Shaping a nanobody against a bacterial antitoxin

A phenylalanine, next to last in the chain, is the only aromatic residue in a helical site otherwise made of lysine, arginine and aliphatic side chains. The target is a bacterial antitoxin, possibly just one domain of it, and the binder is a nanobody. Nothing here has been made or measured: structures and outcomes alike are computed.

Target: MVDVDLIKKKLVQLREYKKQINEFKNITLNQYTNDWKTQRTIERTLQIMVESCLDIANHIISDSSFRLPNNSADTFRILSENKILPNKLMNELIRMVQFRNFIVHNYERIDGSIVTNILKKKLIVFDKFSLQIIKYLKFK

Starting nanobody: EVQLQASGGGLVQAGGSLRLSCAASRSLSSFVFMGWYRQAPGKQRELVASIDLNGIIEYPDSVKGRFAISRDNAENTVYLQMNSLKPEDTAVYYCNTTDFDVRDFWGQGTQVTVSS

The predicted pose of the binder on its target:
Amino acid sequence: MVDVDLIKKKLVQLREYKKQINEFKNITLNQYTNDWKTQRTIERTLQIMVESCLDIANHIISDSSFRLPNNSADTFRILSENKILPNKLMNELIRMVQFRNFIVHNYERIDGSIVTNILKKKLIVFDKFSLQIIKYLKFK
Amino acid sequence: EVQLQASGGGLVQAGGSLRLSCAASRSLSSFVFMGWYRQAPGKQRELVASIDLNGIIEYPDSVKGRFAISRDNAENTVYLQMNSLKPEDTAVYYCNTTDFDVRDFWGQGTQVTVSS
Repeated sequence: MVDVDLIKKKLVQLREYKKQINEFKNITLNQYTNDWKTQRTIERTLQIMVESCLDIANHIISDSSFRLPNNSADTFRILSENKILPNKLMNELIRMVQFRNFIVHNYERIDGSIVTNILKKKLIVFDKFSLQIIKYLKFK
Repeated sequence: EVQLQASGGGLVQAGGSLRLSCAASRSLSSFVFMGWYRQAPGKQRELVASIDLNGIIEYPDSVKGRFAISRDNAENTVYLQMNSLKPEDTAVYYCNTTDFDVRDFWGQGTQVTVSS
């Protein structure tokens, strides 16, 4: 049985992270590159946002007795297989997992243009995810 | 605080039509989800139509092709047009909205009775 109250709390947290990261939406590549404190803040906040989506998805999978995921990206494939996420959104979320993996294994400099592109064009993915989860909860 | 006022129910013969209205006390842009539910005596409440903030509409198979949800953003009102009504559609109908903080708001029910 899906714990609706827990999922709602996690969705609210994700929305707060989205508000915080949105303060950096228009950061330029030069601004990002020249301030290591800002780099760490943005990278960590984006990482936590992706992990929140994974955590929500894993709760749904476990409580609904869906098949077990083989890896983090597979978590979103399972939601799409069960018609919780459309295929396009699933693919966007998988790309965010790939980004998060680069951050976690970051012994090399991250390409700042990838980060600034996410901030400018890709933050909507988290709003789309939240909407699909809300709609899923309404049908259950 | 959000108030929802549902109206438009009544008695109608099978094959007839009714239009339900749900007036919201706030702009419809405040909601991520707007929907109509129904509950017949002794049965679970079921969603019969929904529209999200992006205008995406969904219906269960039991009413698809017969029911149509729409909205009027200027009047802060959500509608349910019910056509080709069957005795099985007899229920109390409720409108529901969900805001961005995942809070649910419910209107008072309106009775729809379809006589054979």

Numbering is sequential along each chain, with no antibody scheme. Each round changes the baseline, the best nanobody so far.

Would T98Y/D101Y be considered an affinity-maturing pair of changes?

Prediction: No, it erodes affinity severely. In the baseline's CDR3, T98 hydrogen-bonds to target K138 and D101 forms a salt bridge with target R15. The variant cannot be placed reliably. Added bulk or the lost charge could be responsible, and the pair is dropped.

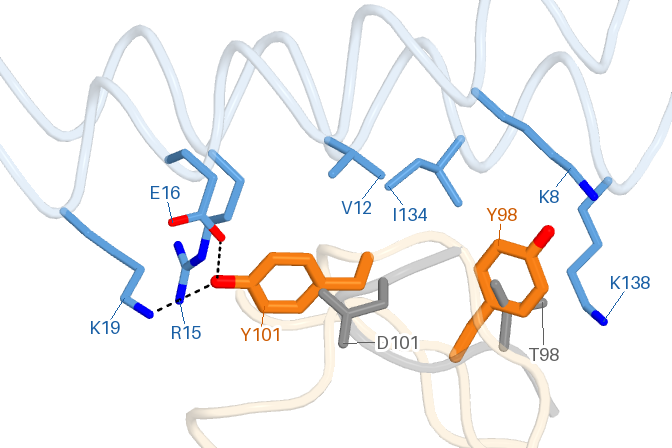
T98Y/D101Y near target R15, I134 and K138, with old side chains gray, new ones orange and target residues blue. In every panel, a dashed line is a polar contact in that particular model; the text follows the consensus of the predictions, so the two can differ.

What's the verdict on E58Q/F100P?

Prediction: Favourable, with better binding. In CDR2, E58 pairs with target K135, whereas the neutral Q58 lies against target F139. Proline at CDR3 position 100 keeps the phenylalanine's contact with target R15, while CDR1's V32 slips away from target I134. That salt bridge is evidently dispensable here, though neither change can claim the gain alone. Both enter the baseline.

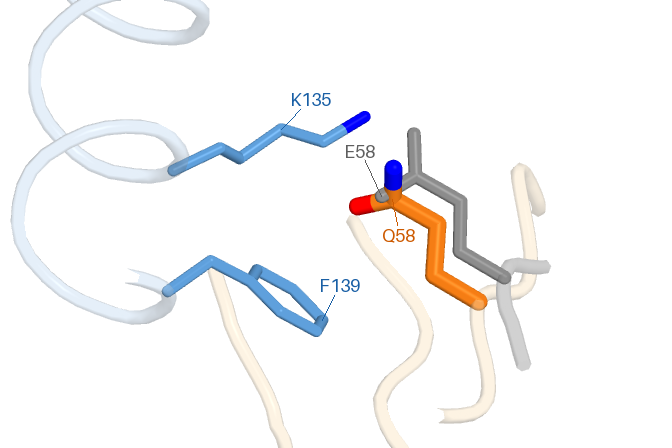
E58Q with target K135 and F139.

Could you tell me whether F33M/D101R loses or gains affinity relative to the baseline?

Prediction: It loses a great deal. CDR1's F33 rests on target K138, but methionine shifts to target K135. R101 touches target V12 in place of aspartate's salt bridge to target R15. The binder also loses L53's contact with target L131, Q58's with target F139 and D104's bridge to target K8. Reversing a charge beside an arginine is a plausible culprit, although it is not tested alone. Neither change stays.

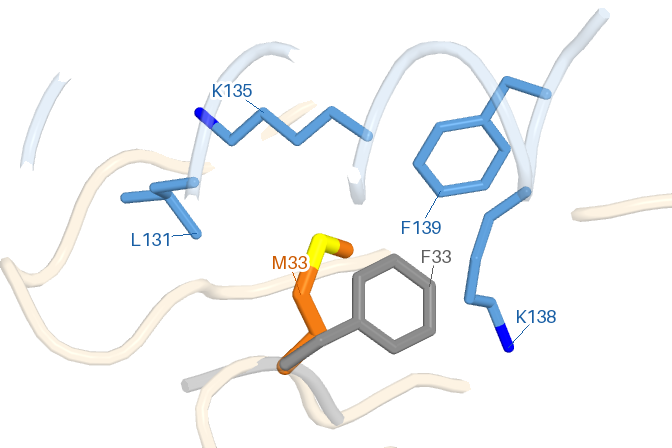
F33M among target L131, K135, K138 and F139.

Does D52F hurt or help binding to the target?

Prediction: It hurts badly. D52 in CDR2 nestles against target L131 and K135 and forms a salt bridge with that lysine. With phenylalanine there, no dependable complex emerges. The ring is larger and cannot pair with a positive charge, and either feature may matter. Aspartate remains.

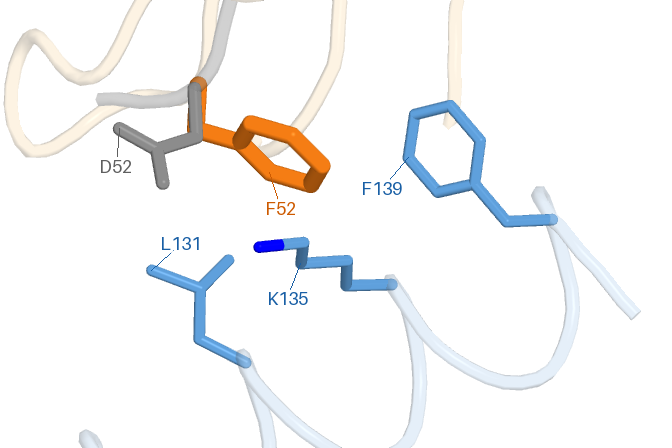
D52F beside target L131, K135 and F139.

What does F33Q/D52L/T98Y do to the interaction?

Prediction: It loosens the interaction greatly. The changes replace F33's ring against target K138, D52's charge opposite target K135 and T98's hydrogen bond to target K138. The variant's position is too uncertain to show new contacts or to single out a cause. All three are discarded.

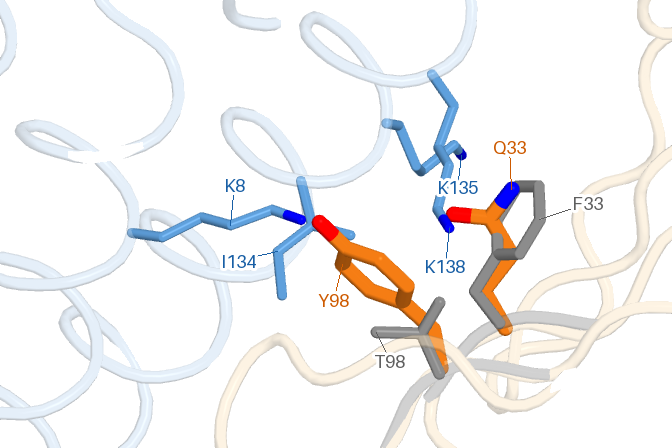
F33Q and T98Y near target I134, K135 and K138, with the variant laid onto the earlier design's pose.

Would S50K count as an affinity-maturing change?

Prediction: No, affinity falls sharply. The small S50 in CDR2 only grazes target F139, and the lysine variant finds no convincing placement. A long, positive side chain probably fits poorly so near target K135 and K138. Serine stays.

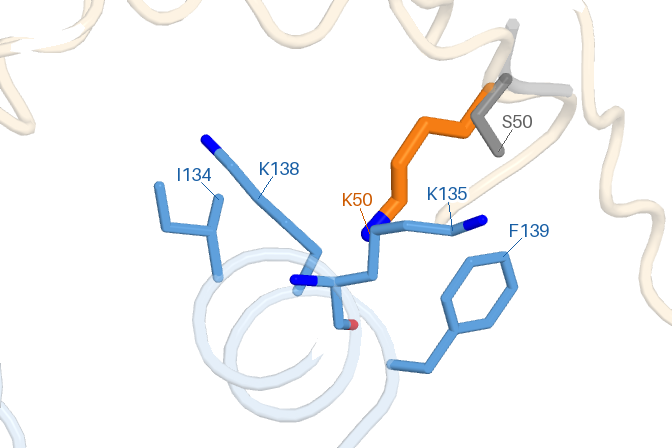
S50K near target K135, K138 and F139, with the variant laid onto the earlier design's pose.

What's the verdict on L53F?

Prediction: Strongly unfavourable, with much weaker binding. Leucine at this CDR2 position leans on target L131, and so does phenylalanine. Both are hydrophobic partners for a hydrophobic residue, and the contacts do not explain the loss. The baseline keeps leucine.

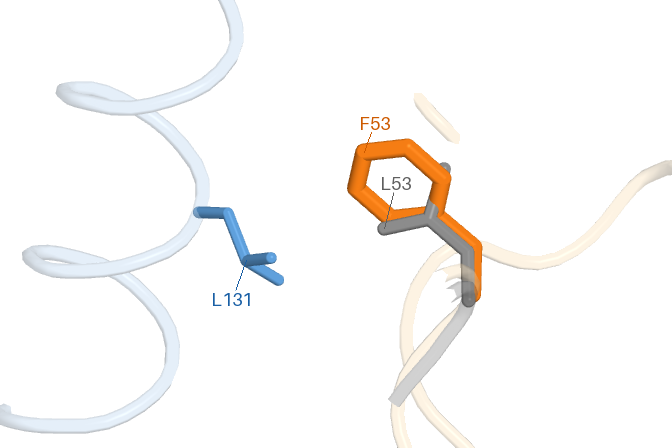
L53F with target L131.

Does F33L/N96D lose or gain affinity against the baseline?

Prediction: Neither, to any clear degree. L33 keeps the phenylalanine's contact with target K138 and also reaches target K135. At the base of CDR3, N96's hydrogen bond to target K138 becomes a salt bridge from D96, and binder T98 picks up target I134. The extra contacts bring no net benefit, so the pair is not adopted.

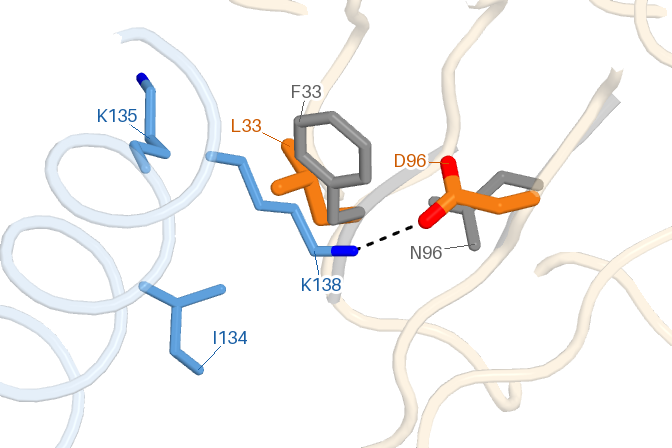
F33L/N96D with target I134, K135 and K138.

Does D52L hurt or help binding?

Prediction: It hurts, and by a lot. Leucine still lies against target L131 and K135, but aspartate's salt bridge to that lysine is gone. Binder N54 takes over from L53 in touching target L131. Since both leucine and phenylalanine fare badly here, the negative charge is likely what counts. D52 is retained.

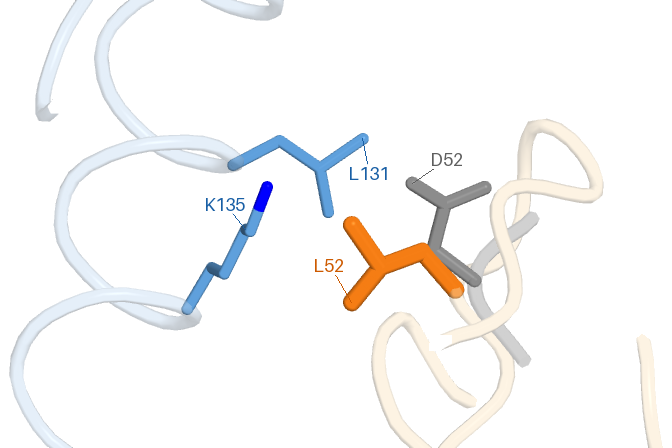
D52L with target L131 and K135.

What does V32I/D101N do to the interaction?

Prediction: Nothing notable; the interaction holds. Isoleucine, like valine, merely brushes target L131 and I134. N101 trades the salt bridge with target R15 for a hydrogen bond and packing, while binder V102 loses target L11. The neutral amide also removes a like-charge encounter with target E16, which may offset the lost bridge. The baseline is unchanged.

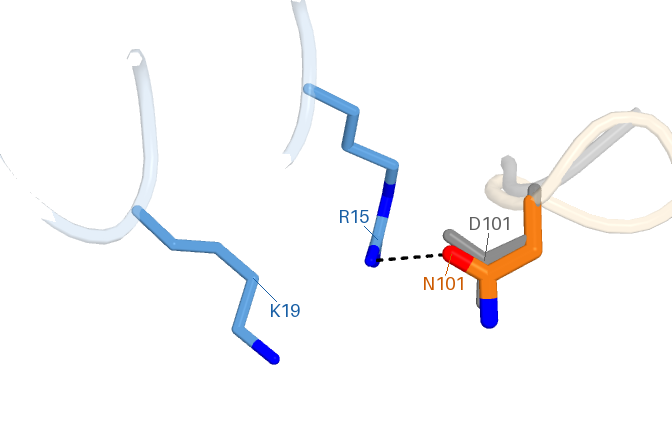
D101N near target R15 and K19.

Would V32I/T98V/P100Y be considered affinity-maturing?

Prediction: Yes, it matures affinity. V98 gives up threonine's hydrogen bond to target K138 and settles against target I134, a natural partner for a nonpolar side chain of similar shape. Y100 makes a backbone hydrogen bond with target R15, where proline only packed. I32 remains at the fringe of target L131 and I134, and binder V102 leaves target K8. The new CDR3 contacts could explain the gain, but no change is isolated. All three carry forward.

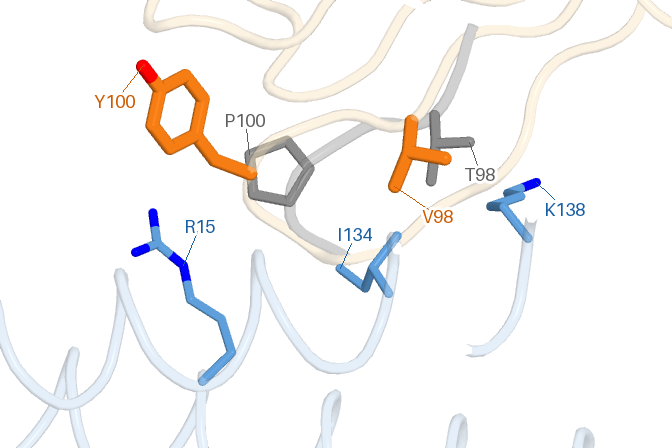
T98V and P100Y with target R15, I134 and K138.

What's the verdict on S50I/Q58V/V98L?

Prediction: Very unfavourable, with far weaker binding. In the baseline, S50 and Q58 face target F139 and V98 meets target I134. The variant docks differently, with I50 on target V4 and D5, V58 on target V4, and L98 on target V12. The larger side chains at 50 and 98 may not fit the original arrangement. The set is rejected.

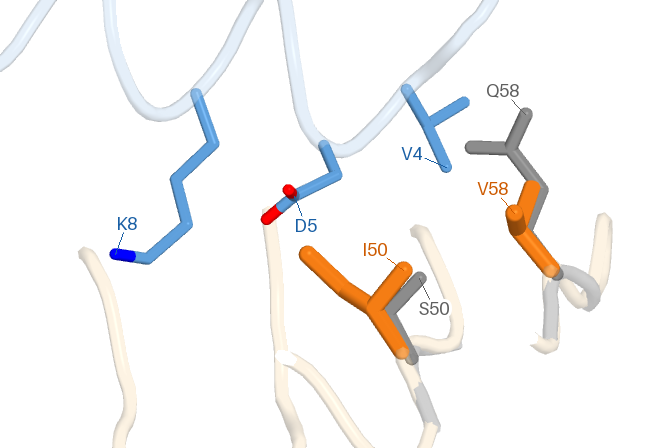
S50I and Q58V near target V4, D5 and K8, with the old binder laid onto the new pose.

Could you tell me whether V98E loses or gains affinity?

Prediction: It loses heavily. Valine sits against target I134, while the glutamate variant yields no trustworthy pose. Although target lysines are nearby, this spot seems to suit a compact, uncharged residue, which also fits the results with tyrosine and leucine. V98 stays.

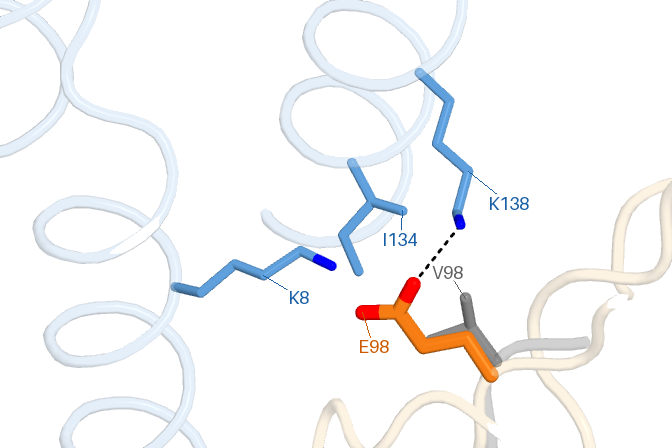
V98E near target K8, I134 and K138.

Does F33L hurt or help binding?

Prediction: It helps. In this baseline F33 touches target K135 and K138. Leucine keeps only the K135 contact, and the binder's framework residue Y37 now meets target K138, perhaps because the smaller side chain makes room. The earlier, neutral trial of F33L included N96D and used another baseline, so either difference might have hidden the benefit. F33L is adopted.

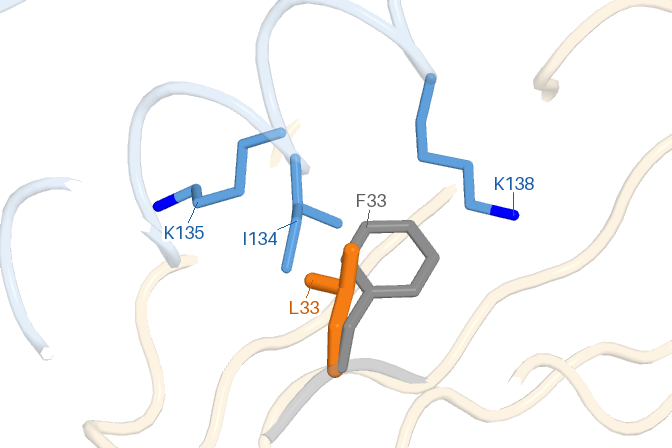
F33L with target I134, K135 and K138.

What does L53D/Y100I do to the interaction?

Prediction: It loosens the interaction markedly. L53 by now only skims target L131, as does aspartate. I100 lies against target R15 but lacks the backbone hydrogen bond seen with tyrosine. Losing that bond or putting a charge beside a leucine could each be costly. The pair is not kept.

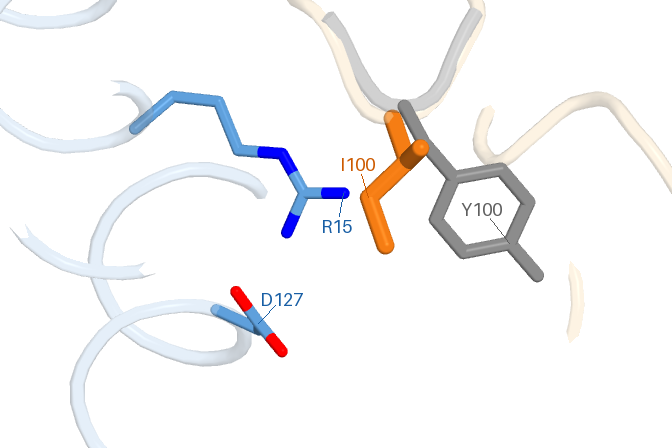
Y100I near target R15 and D127.

The best design overall carries V32I/F33L/E58Q/T98V/F100Y. It is predicted to bind far better than the starting nanobody, with a confidently modelled interface.

Final nanobody: EVQLQASGGGLVQAGGSLRLSCAASRSLSSFILMGWYRQAPGKQRELVASIDLNGIIQYPDSVKGRFAISRDNAENTVYLQMNSLKPEDTAVYYCNTVDYDVRDFWGQGTQVTVSS

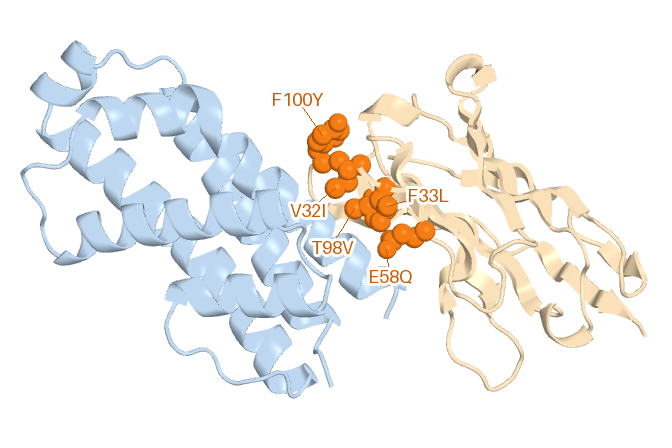
The whole final complex, with the target pale blue, the binder pale orange and side chains that differ from the start as orange spheres.

What does this target want from a binder?

The predictions favour acidic and polar side chains facing its positive charges. Binder D52 pairs with target K135 and has the clearest support from single changes. D104 bridges to target K8 and K138 but is never varied, and N96 hydrogen-bonds to target K138. D101 bridges to target R15 and K19, though asparagine appears tolerable there.

Between those charges, the predictions favour modest nonpolar residues: binder V98 on target I134, V102 on target L11 and I134, I32 on target L131, and L33 along target K135. Binder Y37 rests on target K138, L47 and Q58 meet target F139, and Y100 makes a backbone hydrogen bond with target R15.

They disfavour hydrophobic replacements for binder D52, lysine at 50, phenylalanine at 53 and glutamate at 98. Larger residues at 98, and arginine or tyrosine at 101, also look best avoided, though that evidence comes only from combined changes.